The surface that this antibody covered was rich in charge: a helical stretch carrying glutamates, lysines and an exposed leucine, and beside it a basic loop. It belonged to the TrmB N-terminal domain-containing transcription regulator of a Thermoprotei archaeon.

The target's sequence was: MGEKSMTIPTDENKNKRDIDKLQLIKCIYNLNDLDIKVYKALTELRGATVKELAEKLNYSRSSIQKSLYKLISHKLVERKKILGKRNYKYLYYPLPFTISPEIKKAAKEILGIEL

The binder began as this antibody Fv: VH: QVQLTESGPGLVAPSQSLSITCTVSGFSLTDYDVHWVRQPPGKGLEWLVVIEDDGSTSYNSALKSRLSISKDNSKSQVFLKMNSLQTDDTAMYYCARLIGDDYWGQGTTLTVSS VL: DIELTQSPATLSVTPGDSVSLSCRASQSVRAYFHWYQQKSHESPRLLIKYANTRLSGIPSRFSGSGSGTDFTLSINSVETEDFGMYFCQQSYASPWTFGGGTKLEIK

Folding the sequences together gives this model.
């Protein structure tokens, strides 16, 4: 029998739980600090180009692109092609955390977090 | 050091055309976008146009029929042209690298008057 | 065009006060939103990019918040060099647009 949430999340409590989830995902997927920054920026922007991410985060486009490929390989990010005036561009979007049932069970048992 | 410098005619009669040059140094026009923004005296800022690193352009649609932008990458120059000037085109005109880095020229004043 | 409405038009404060400047967009700009300062006879200076990212060299007393349509620039303990004009700007949709500005002046 699942337990109903005993606390209605506030914005502060929800932000803390999201931070805890990101730290867990960082460990699981062996992500670095830049990968987390890229994922968070995509969530705030609700989609972005490599140029926009590099601008927001103050990293080179090549570093951002490398991070994006890694995040895509873990299915944390997807991309869609858009047509520009002379060239096409990719818009990158964050995906919800895809967590295996085993990891969901461990998170609940160890951290008390409902994923 | 990154620098942008605008050069323009200063005073122009109504119905004439404006040509302003932005000369850049400290970076390549093939690596960065350059924007034009104007500010009428005592008023706010109006975005005009961008020319991107790859040469793509995007214009403020309200002014598109009167504006053109081009660049010469080898000369490190961006060119803004505006036709059919009226007195309400009187403003300070800036070229800038916006957002990612924040570099503005000092601006050049255009006065449109008889 | 996306209209940006800044309020208040003028804010009169004493150095040391903490203040908040508001900007509202006529439609969502997500986080494609930026804050500028402009002092008399100077070019604008970018303070905050992408709603909450402070540029290098900008004092930590400046912070930005908001997403969608409602954005706030906060200045914790205003200093004398902070007086001047503040403009918001969106880069979500062409044409990029600026707000009408808020004047921060000494009381």
């Amino acid at each position: 029998m699942g337990e109903k949430s005993m606390t209605i999340p506030t914005d502060e409590n929800k932000n803390k739980r999201d931070i805890d989830k990101l730290q867990l995902i960082k460990c699981i997927y062996n992500l670095n600090d830049l990968d987390i920054k890229v994922y968070k920026a995509l969530t705030e922007l609700r989609g972005a180009t490599v140029k926009e991410l590099a601008e927001k985060l103050n990293y080179s486009r090549s570093s951002i692109q490398k991070s994006l490929y890694k995040l895509i390989s873990h299915k944390l990010v997807e991309r869609k092609k858009i047509l520009g005036k002379r060239n096409y561009k990719y818009l990158y979007y964050p995906l919800p955390f895809t967590i295996s049932p085993e990891i969901k069970k461990a998170a609940k048992e160890i951290l008390g977090i409902e994923l | 050091q990154v620098q942008l410098t605008e050069s323009g005619p200063g005073l122009v009669a109504p119905s004439q055309s404006l040509s302003i040059t932005c000369t850049v140094s400290g970076f390549s026009l093939t690596d960065y976008d350059v924007h034009w923004v104007r500010q009428p005296p005592g008023k706010g800022l109006e975005w005009l146009v961008v020319i991107e690193d790859d040469g793509s352009t995007s214009y403020n649609s309200a002014l598109k029929s009167r504006l053109s932008i081009s660049k010469d990458n080898s000369k490190s120059q961006v060119f803004l042209k505006m036709n059919s000037l009226q007195t309400d085109d009187t403003a300070m005109y800036y070229c800038a690298r916006l957002i990612g880095d924040d570099y503005w020229g000092q601006g050049t004043t255009l006065t449109v008057s008889s | 065009d996306i209209e940006l409405t800044q309020s208040p038009a003028t804010l009169s404060v004493t150095p040391g006060d903490s203040v908040s400047l508001s900007c509202r967009a006529s439609q969502s700009v997500r986080a494609y939103f930026h804050w500028y300062q402009q002092k008399s006879h100077e070019s604008p200076r970018l303070l905050i990019k992408y709603a909450n990212t402070r540029l290098s060299g900008i004092p930590s007393r400046f912070s930005g918040s908001g997403s969608g349509t409602d954005f706030t620039l906060s200045i914790n303990s205003v200093e004398t060099e902070d007086f001047g004009m503040y403009f918001c700007q969106q880069s979500y949709a062409s044409p990029w647009t600026f707000g009408g500005g808020t004047k921060l002046e000494i009381k």

All the complexes were modelled, and the outcomes were predicted from them rather than measured. I number residues sequentially along each chain, and those without a heavy-chain or light-chain label are the target's.

The first trial changed heavy-chain aspartate 54 to tyrosine and light-chain asparagine 52 to aspartate. The former had hydrogen-bonded to Asn87, while the latter had brushed Glu44 and Lys56. Predicted binding was weaker, so the start remained the running best. The tyrosine rested against Asn87, and the new aspartate paired with Lys56 but sat near Glu44. That repulsion may have hurt, as may the loss of a salt bridge between heavy-chain Glu52 and Lys51.

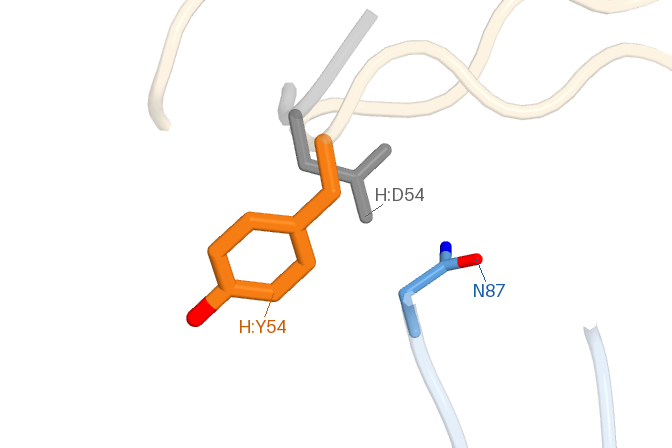
Heavy-chain aspartate 54 to tyrosine beside Asn87, with the old side chain gray, the new one orange and the target blue. These views use one predicted model apiece and draw its polar contacts as dashes; only those that persist from model to model count as bonds in the text.

Next came heavy-chain aspartate 33 to asparagine, heavy-chain serine 58 to isoleucine and light-chain tyrosine 32 to methionine. The aspartate had paired with Lys51, and the serine had grazed Lys85. The tyrosine had lain against Leu45 and Glu52, hydrogen-bonding to Glu52 and the Gly47 backbone. This variant scored far below the start. It could not be placed reliably, so I can only suspect that those polar bonds were missed.

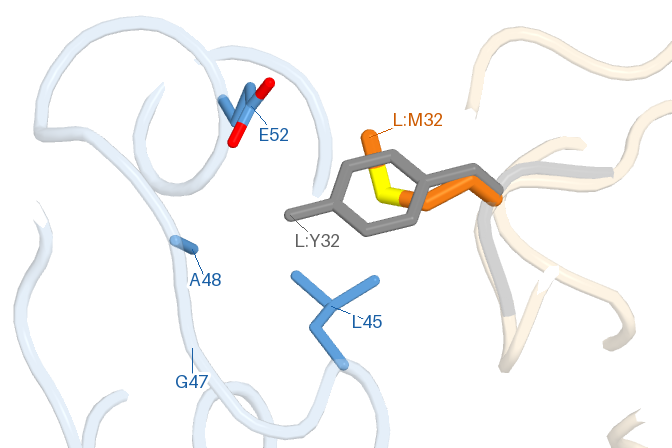
Light-chain tyrosine 32 to methionine, overlaid on the earlier pose near Leu45, Gly47 and Glu52.

The third trial combined heavy-chain glycine 100 to alanine, light-chain tyrosine 50 to glutamate and light-chain asparagine 52 to phenylalanine. Only the tyrosine had been closely engaged, covering Leu45, Glu55 and Lys56 and hydrogen-bonding to Glu55. Predicted binding was much weaker, and the pose was uncertain. Replacing a ring with an acid beside Glu55 was one plausible cause.

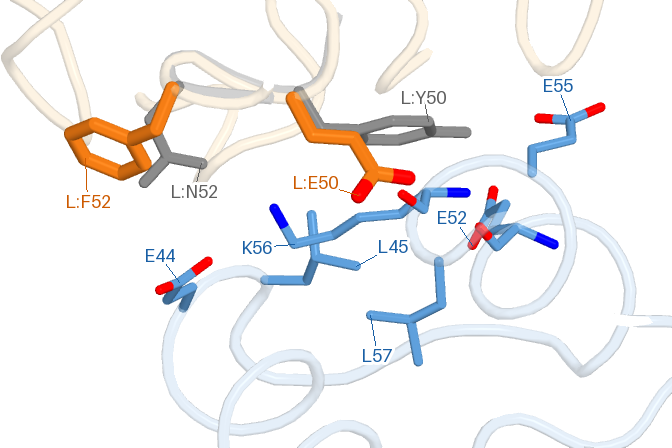
Light-chain tyrosine 50 to glutamate and asparagine 52 to phenylalanine, overlaid on the earlier pose near Glu44, Leu45, Glu55 and Lys56.

The fourth took heavy-chain serine 56 to aspartate and light-chain tyrosine 32 to arginine. The serine had just reached Arg86, while the tyrosine had held Leu45, Gly47 and Glu52. The pair was predicted to boost binding, and both mutations entered the running best. The aspartate lay against Arg86 and hydrogen-bonded to its backbone. The arginine kept contact with Leu45, bonded to the Leu45 and Gly47 backbones, and formed a salt bridge with Glu52. Each charge seemed to suit its surroundings, though neither was tested alone.

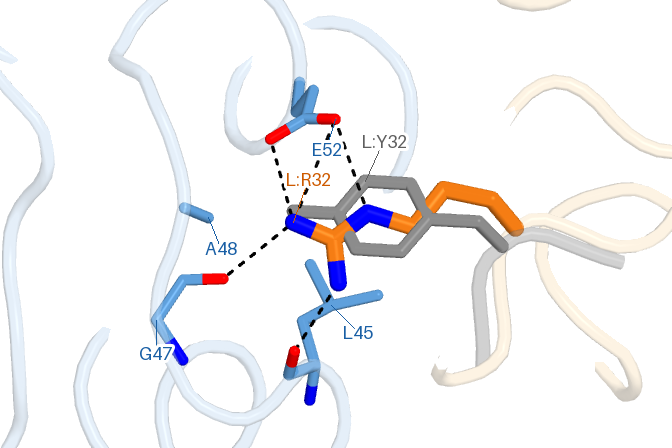
Light-chain tyrosine 32 to arginine among Leu45, Gly47 and Glu52.

Then came light-chain arginine 30 to asparagine and light-chain tryptophan 96 to arginine. The original arginine had leaned on Arg46, positive against positive, and the tryptophan had made no lasting contact. The variant scored about level with the running best. The asparagine still met Arg46, now without like charges, but any relief was apparently small or offset.

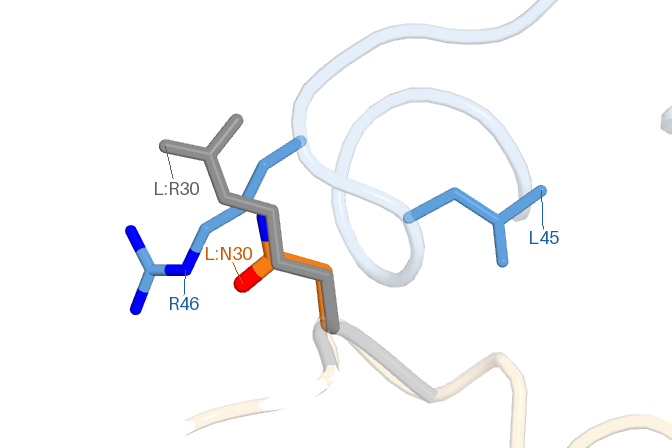
Light-chain arginine 30 to asparagine beside Leu45 and Arg46.

The sixth trial repeated light-chain arginine 30 to asparagine, next to Arg46, and added heavy-chain leucine 98 to tryptophan, at the fringe of Glu55. Predicted binding was essentially unchanged. The asparagine behaved as before, and the tryptophan hardly reached Glu55, so its bulk probably found little use.

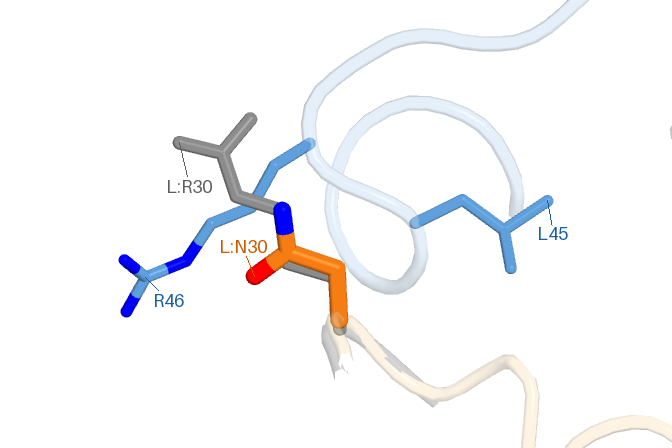
Light-chain arginine 30 to asparagine near Leu45 and Arg46, with the old binder overlaid on the new pose.

The seventh made three heavy-chain mutations: aspartate 54 to serine, aspartate 56 to glycine and leucine 98 to glutamate. The aspartates had bonded to Asn87 and the Arg86 backbone, respectively, and the leucine had skimmed Glu55. The result scored far below the running best. Serine and glycine largely released the loop, while the glutamate paired with Lys51 but approached Glu55. Salt bridges from heavy-chain Glu52 to Lys51 and heavy-chain Asp53 to Arg61 also vanished, so the losses probably outweighed the new pairing.

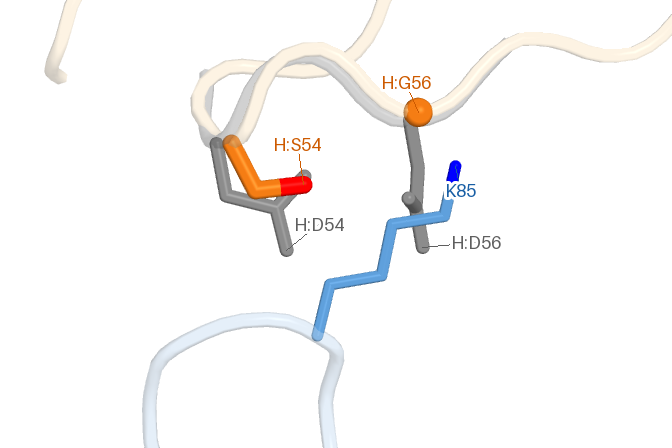
Heavy-chain aspartate 56 to glycine and aspartate 54 to serine near Lys85, with the old binder overlaid on the new pose.

The eighth changed heavy-chain aspartate 56 to glutamate and heavy-chain leucine 98 to isoleucine, at those same contacts with Arg86 and Glu55. Predicted binding held about steady. The glutamate bonded to the Lys85 backbone, and the isoleucine made no consistent contact. Either acid, it seemed, could serve this loop.

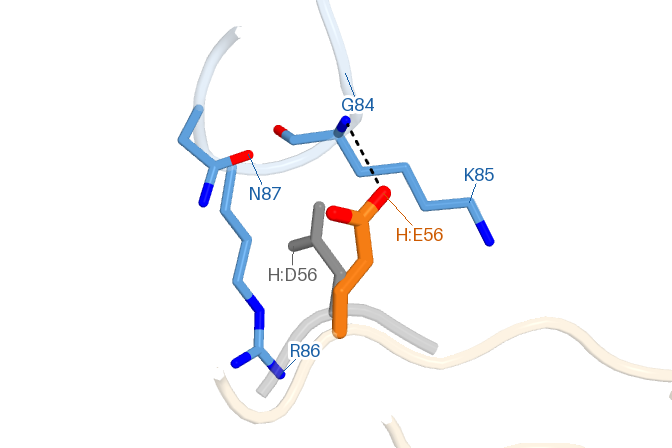
Heavy-chain aspartate 56 to glutamate beside Lys85 and Arg86.

The ninth paired heavy-chain aspartate 56 to asparagine with light-chain tyrosine 50 to valine. The aspartate had held Arg86, and the ring by then had spanned Leu45, Glu52, Glu55 and Lys56. These mutations were predicted to diminish binding greatly. The asparagine lost hold of the loop, and the valine reached only Lys56, presumably too short to replace the ring.

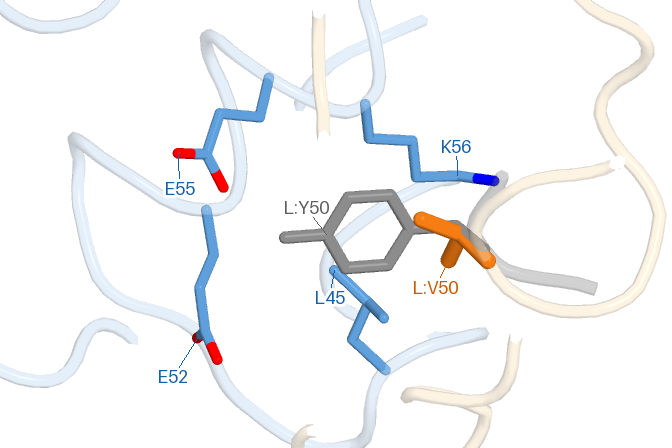
Light-chain tyrosine 50 to valine among Leu45, Glu52, Glu55 and Lys56.

In the tenth, heavy-chain aspartate 33 to tyrosine and light-chain arginine 32 to threonine replaced salt-bridge partners of Lys51 and Glu52, respectively. Predicted binding was far weaker. The tyrosine lay against Lys51, the threonine scarcely met Leu45, and heavy-chain Glu52 lost its bridge to Lys51. Neutral contact was apparently a poor substitute for paired charges.

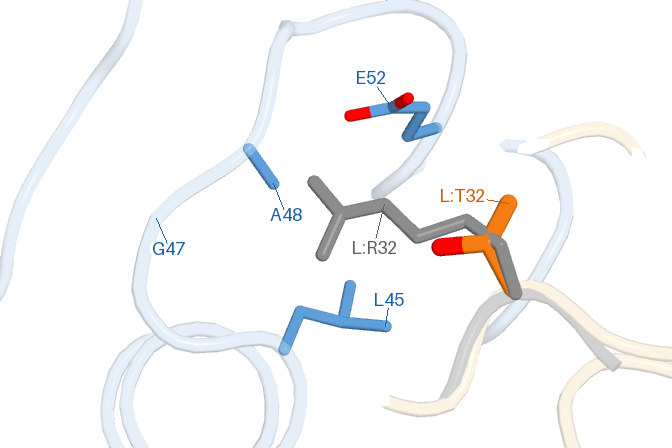
Light-chain arginine 32 to threonine near Leu45, Gly47 and Glu52.

Heavy-chain aspartate 56 to methionine and light-chain tyrosine 50 to lysine followed, altering the bond to Arg86 and the ring over Leu45, Glu52, Glu55 and Lys56. This design scored far below the running best and gave no dependable pose. Despite the nearby glutamates, a flexible lysine may have been unable to replace a broad ring, though the lost acid could also have mattered.

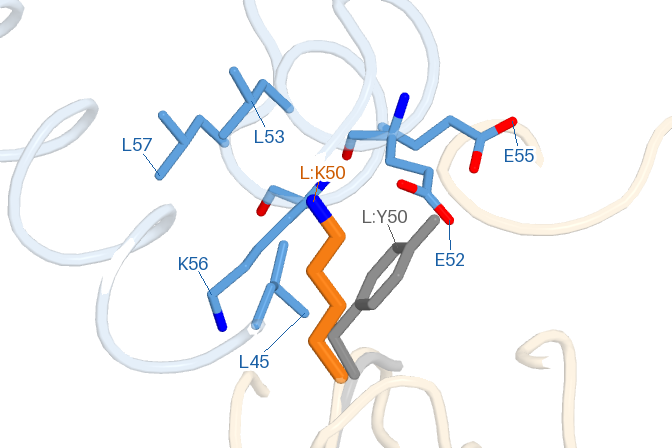
Light-chain tyrosine 50 to lysine, overlaid on the earlier pose near Leu45, Glu52, Glu55 and Lys56.

The twelfth trial brought heavy-chain isoleucine 99 to glycine, light-chain arginine 30 to asparagine and light-chain threonine 53 to isoleucine. In that order, the old residues had touched Glu55, leaned on Arg46 and hydrogen-bonded to Lys56. Predicted binding was stronger, and all three were carried forward. The glycine only grazed Glu55, the asparagine stayed against Arg46, and the new isoleucine rested on Lys56, perhaps exploiting lysine's greasy stem. The asparagine had appeared twice without a gain, which hinted that the other mutations contributed.

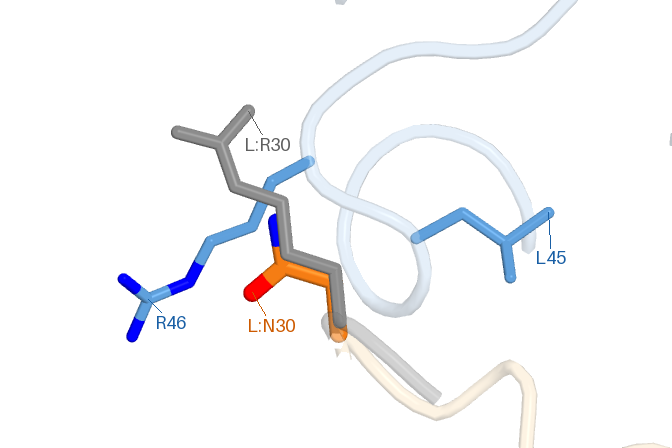
Light-chain arginine 30 to asparagine next to Leu45 and Arg46.

On that background came heavy-chain aspartate 54 to tyrosine, heavy-chain glycine 99 to tyrosine and light-chain tyrosine 50 to aspartate. The first two positions had only brushed the basic loop and Glu55, whereas the ring had still covered Leu45, Glu55 and Lys56. The combination was predicted to diminish binding sharply. No trustworthy pose emerged, but an acid facing Glu55 was again a suspect.

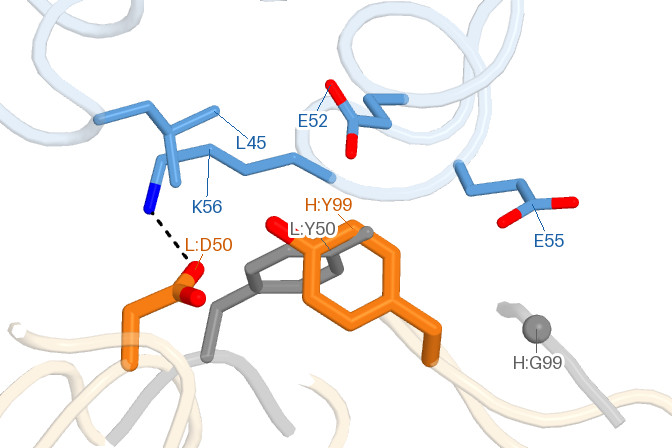
Light-chain tyrosine 50 to aspartate and heavy-chain glycine 99 to tyrosine near Leu45, Glu55 and Lys56.

The fourteenth changed heavy-chain aspartate 53 to alanine and light-chain arginine 32 to aspartate. The former had bridged Lys51 and Arg61, and the latter had paired with Glu52. Predicted binding was much weaker, with no settled placement. Removing those bridges while pointing an acid toward Glu52 probably spoiled the charge match.

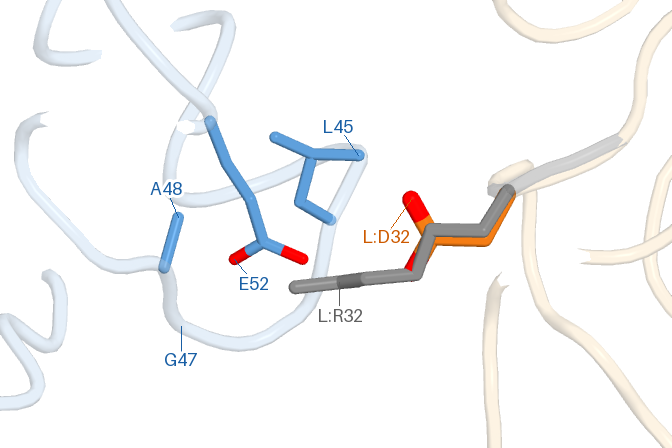
Light-chain arginine 32 to aspartate, overlaid on the earlier pose near Leu45, Gly47 and Glu52.

Next were heavy-chain aspartate 53 to histidine, heavy-chain aspartate 54 to serine and light-chain asparagine 30 to lysine. These positions had, respectively, bridged Lys51 and Arg61, skirted the basic loop and touched Arg46. The variant scored below the running best. The histidine just reached Arg61, the serine had no stable partner, and the lysine skimmed Leu45 and Arg46. Heavy-chain Glu52 also lost its bridge to Lys51, so a disrupted acidic cluster seemed the likely cost.

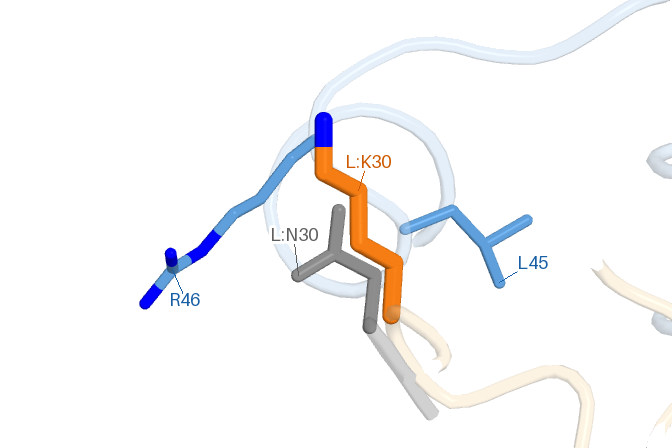
Light-chain asparagine 30 to lysine beside Leu45 and Arg46.

The sixteenth combined heavy-chain aspartate 56 to glutamine, light-chain alanine 31 to methionine and light-chain lysine 49 to histidine. The aspartate had by then bonded to the Lys85 backbone, the alanine had brushed Glu44 and Leu45, and the lysine had bonded to Asn58 and the Glu55 backbone. Predicted binding was weaker. All three replacements made only glancing contact, suggesting that the lost hydrogen bonds mattered.

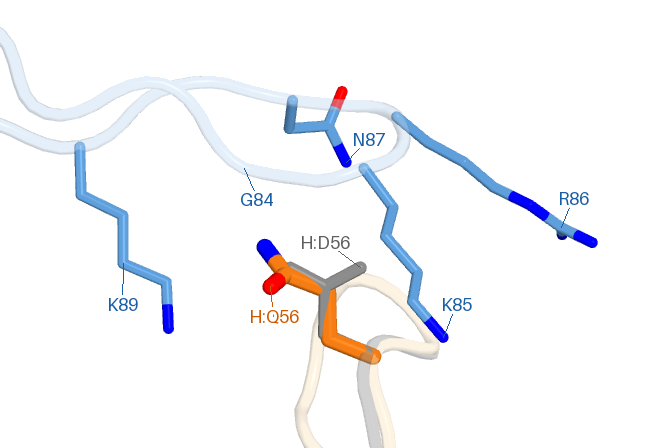
Heavy-chain aspartate 56 to glutamine near Gly84, Lys85, Asn87 and Lys89.

The seventeenth took heavy-chain aspartate 33 to leucine and light-chain asparagine 30 to arginine, changing partners of Lys51 and Arg46. It scored far below the running best and could not be positioned with confidence. Since earlier designs had tolerated that arginine, losing the acid at Lys51 was the likelier cause.

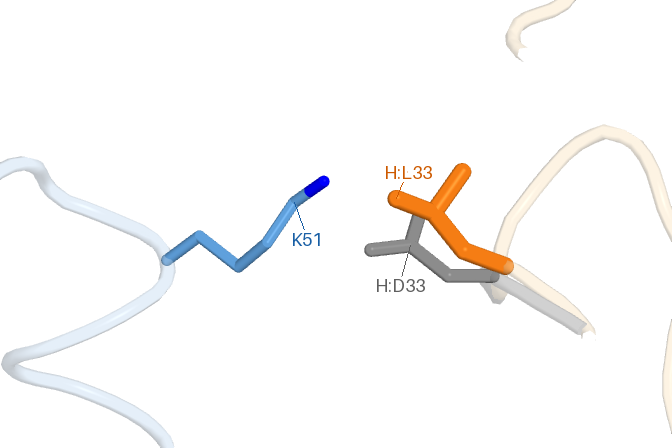
Heavy-chain aspartate 33 to leucine, overlaid on the earlier pose beside Lys51.

The overall best therefore came from the twelfth trial. It carried heavy-chain Asp56 and Gly99 with light-chain Asn30, Arg32 and Ile53, and it scored far above the start, with a confidently modelled interface.

Its sequence was: VH: QVQLTESGPGLVAPSQSLSITCTVSGFSLTDYDVHWVRQPPGKGLEWLVVIEDDGDTSYNSALKSRLSISKDNSKSQVFLKMNSLQTDDTAMYYCARLGGDDYWGQGTTLTVSS VL: DIELTQSPATLSVTPGDSVSLSCRASQSVNARFHWYQQKSHESPRLLIKYANIRLSGIPSRFSGSGSGTDFTLSINSVETEDFGMYFCQQSYASPWTFGGGTKLEIK

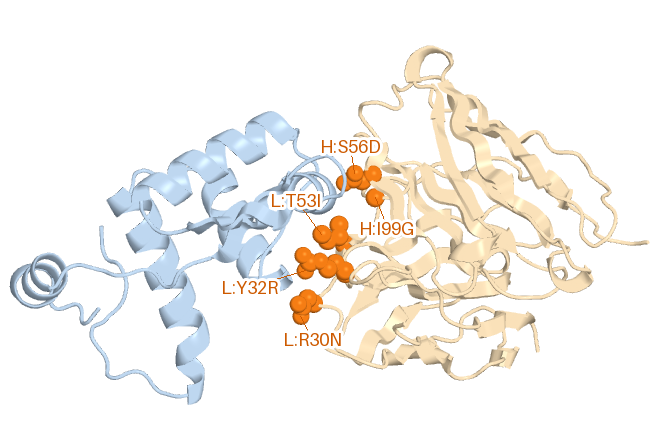
The whole final complex, with the target pale blue, the binder pale orange and side chains that differ from the start as orange spheres.

So what did this target want? The predictions favored acids at heavy-chain positions 33, 52 and 53, gathered around Lys51 and reaching Arg61 and Lys89, plus an aspartate or glutamate at heavy-chain 56 for the basic loop's backbone. They favored light-chain Arg32 against Glu52, light-chain Tyr50 across Leu45, Glu55 and Lys56, and light-chain Lys49 donating hydrogen bonds. Neutral light-chain Asn30, hydrophobic light-chain Ile53 and tiny heavy-chain Gly99 were favored as a set. Because mutations always came in groups, the preference at any one position remained an inference. The changes to avoid, by these predictions, were stripping the heavy-chain acids, putting a short or acidic side chain at light-chain 32, and trading the ring at light-chain 50 for something small or charged.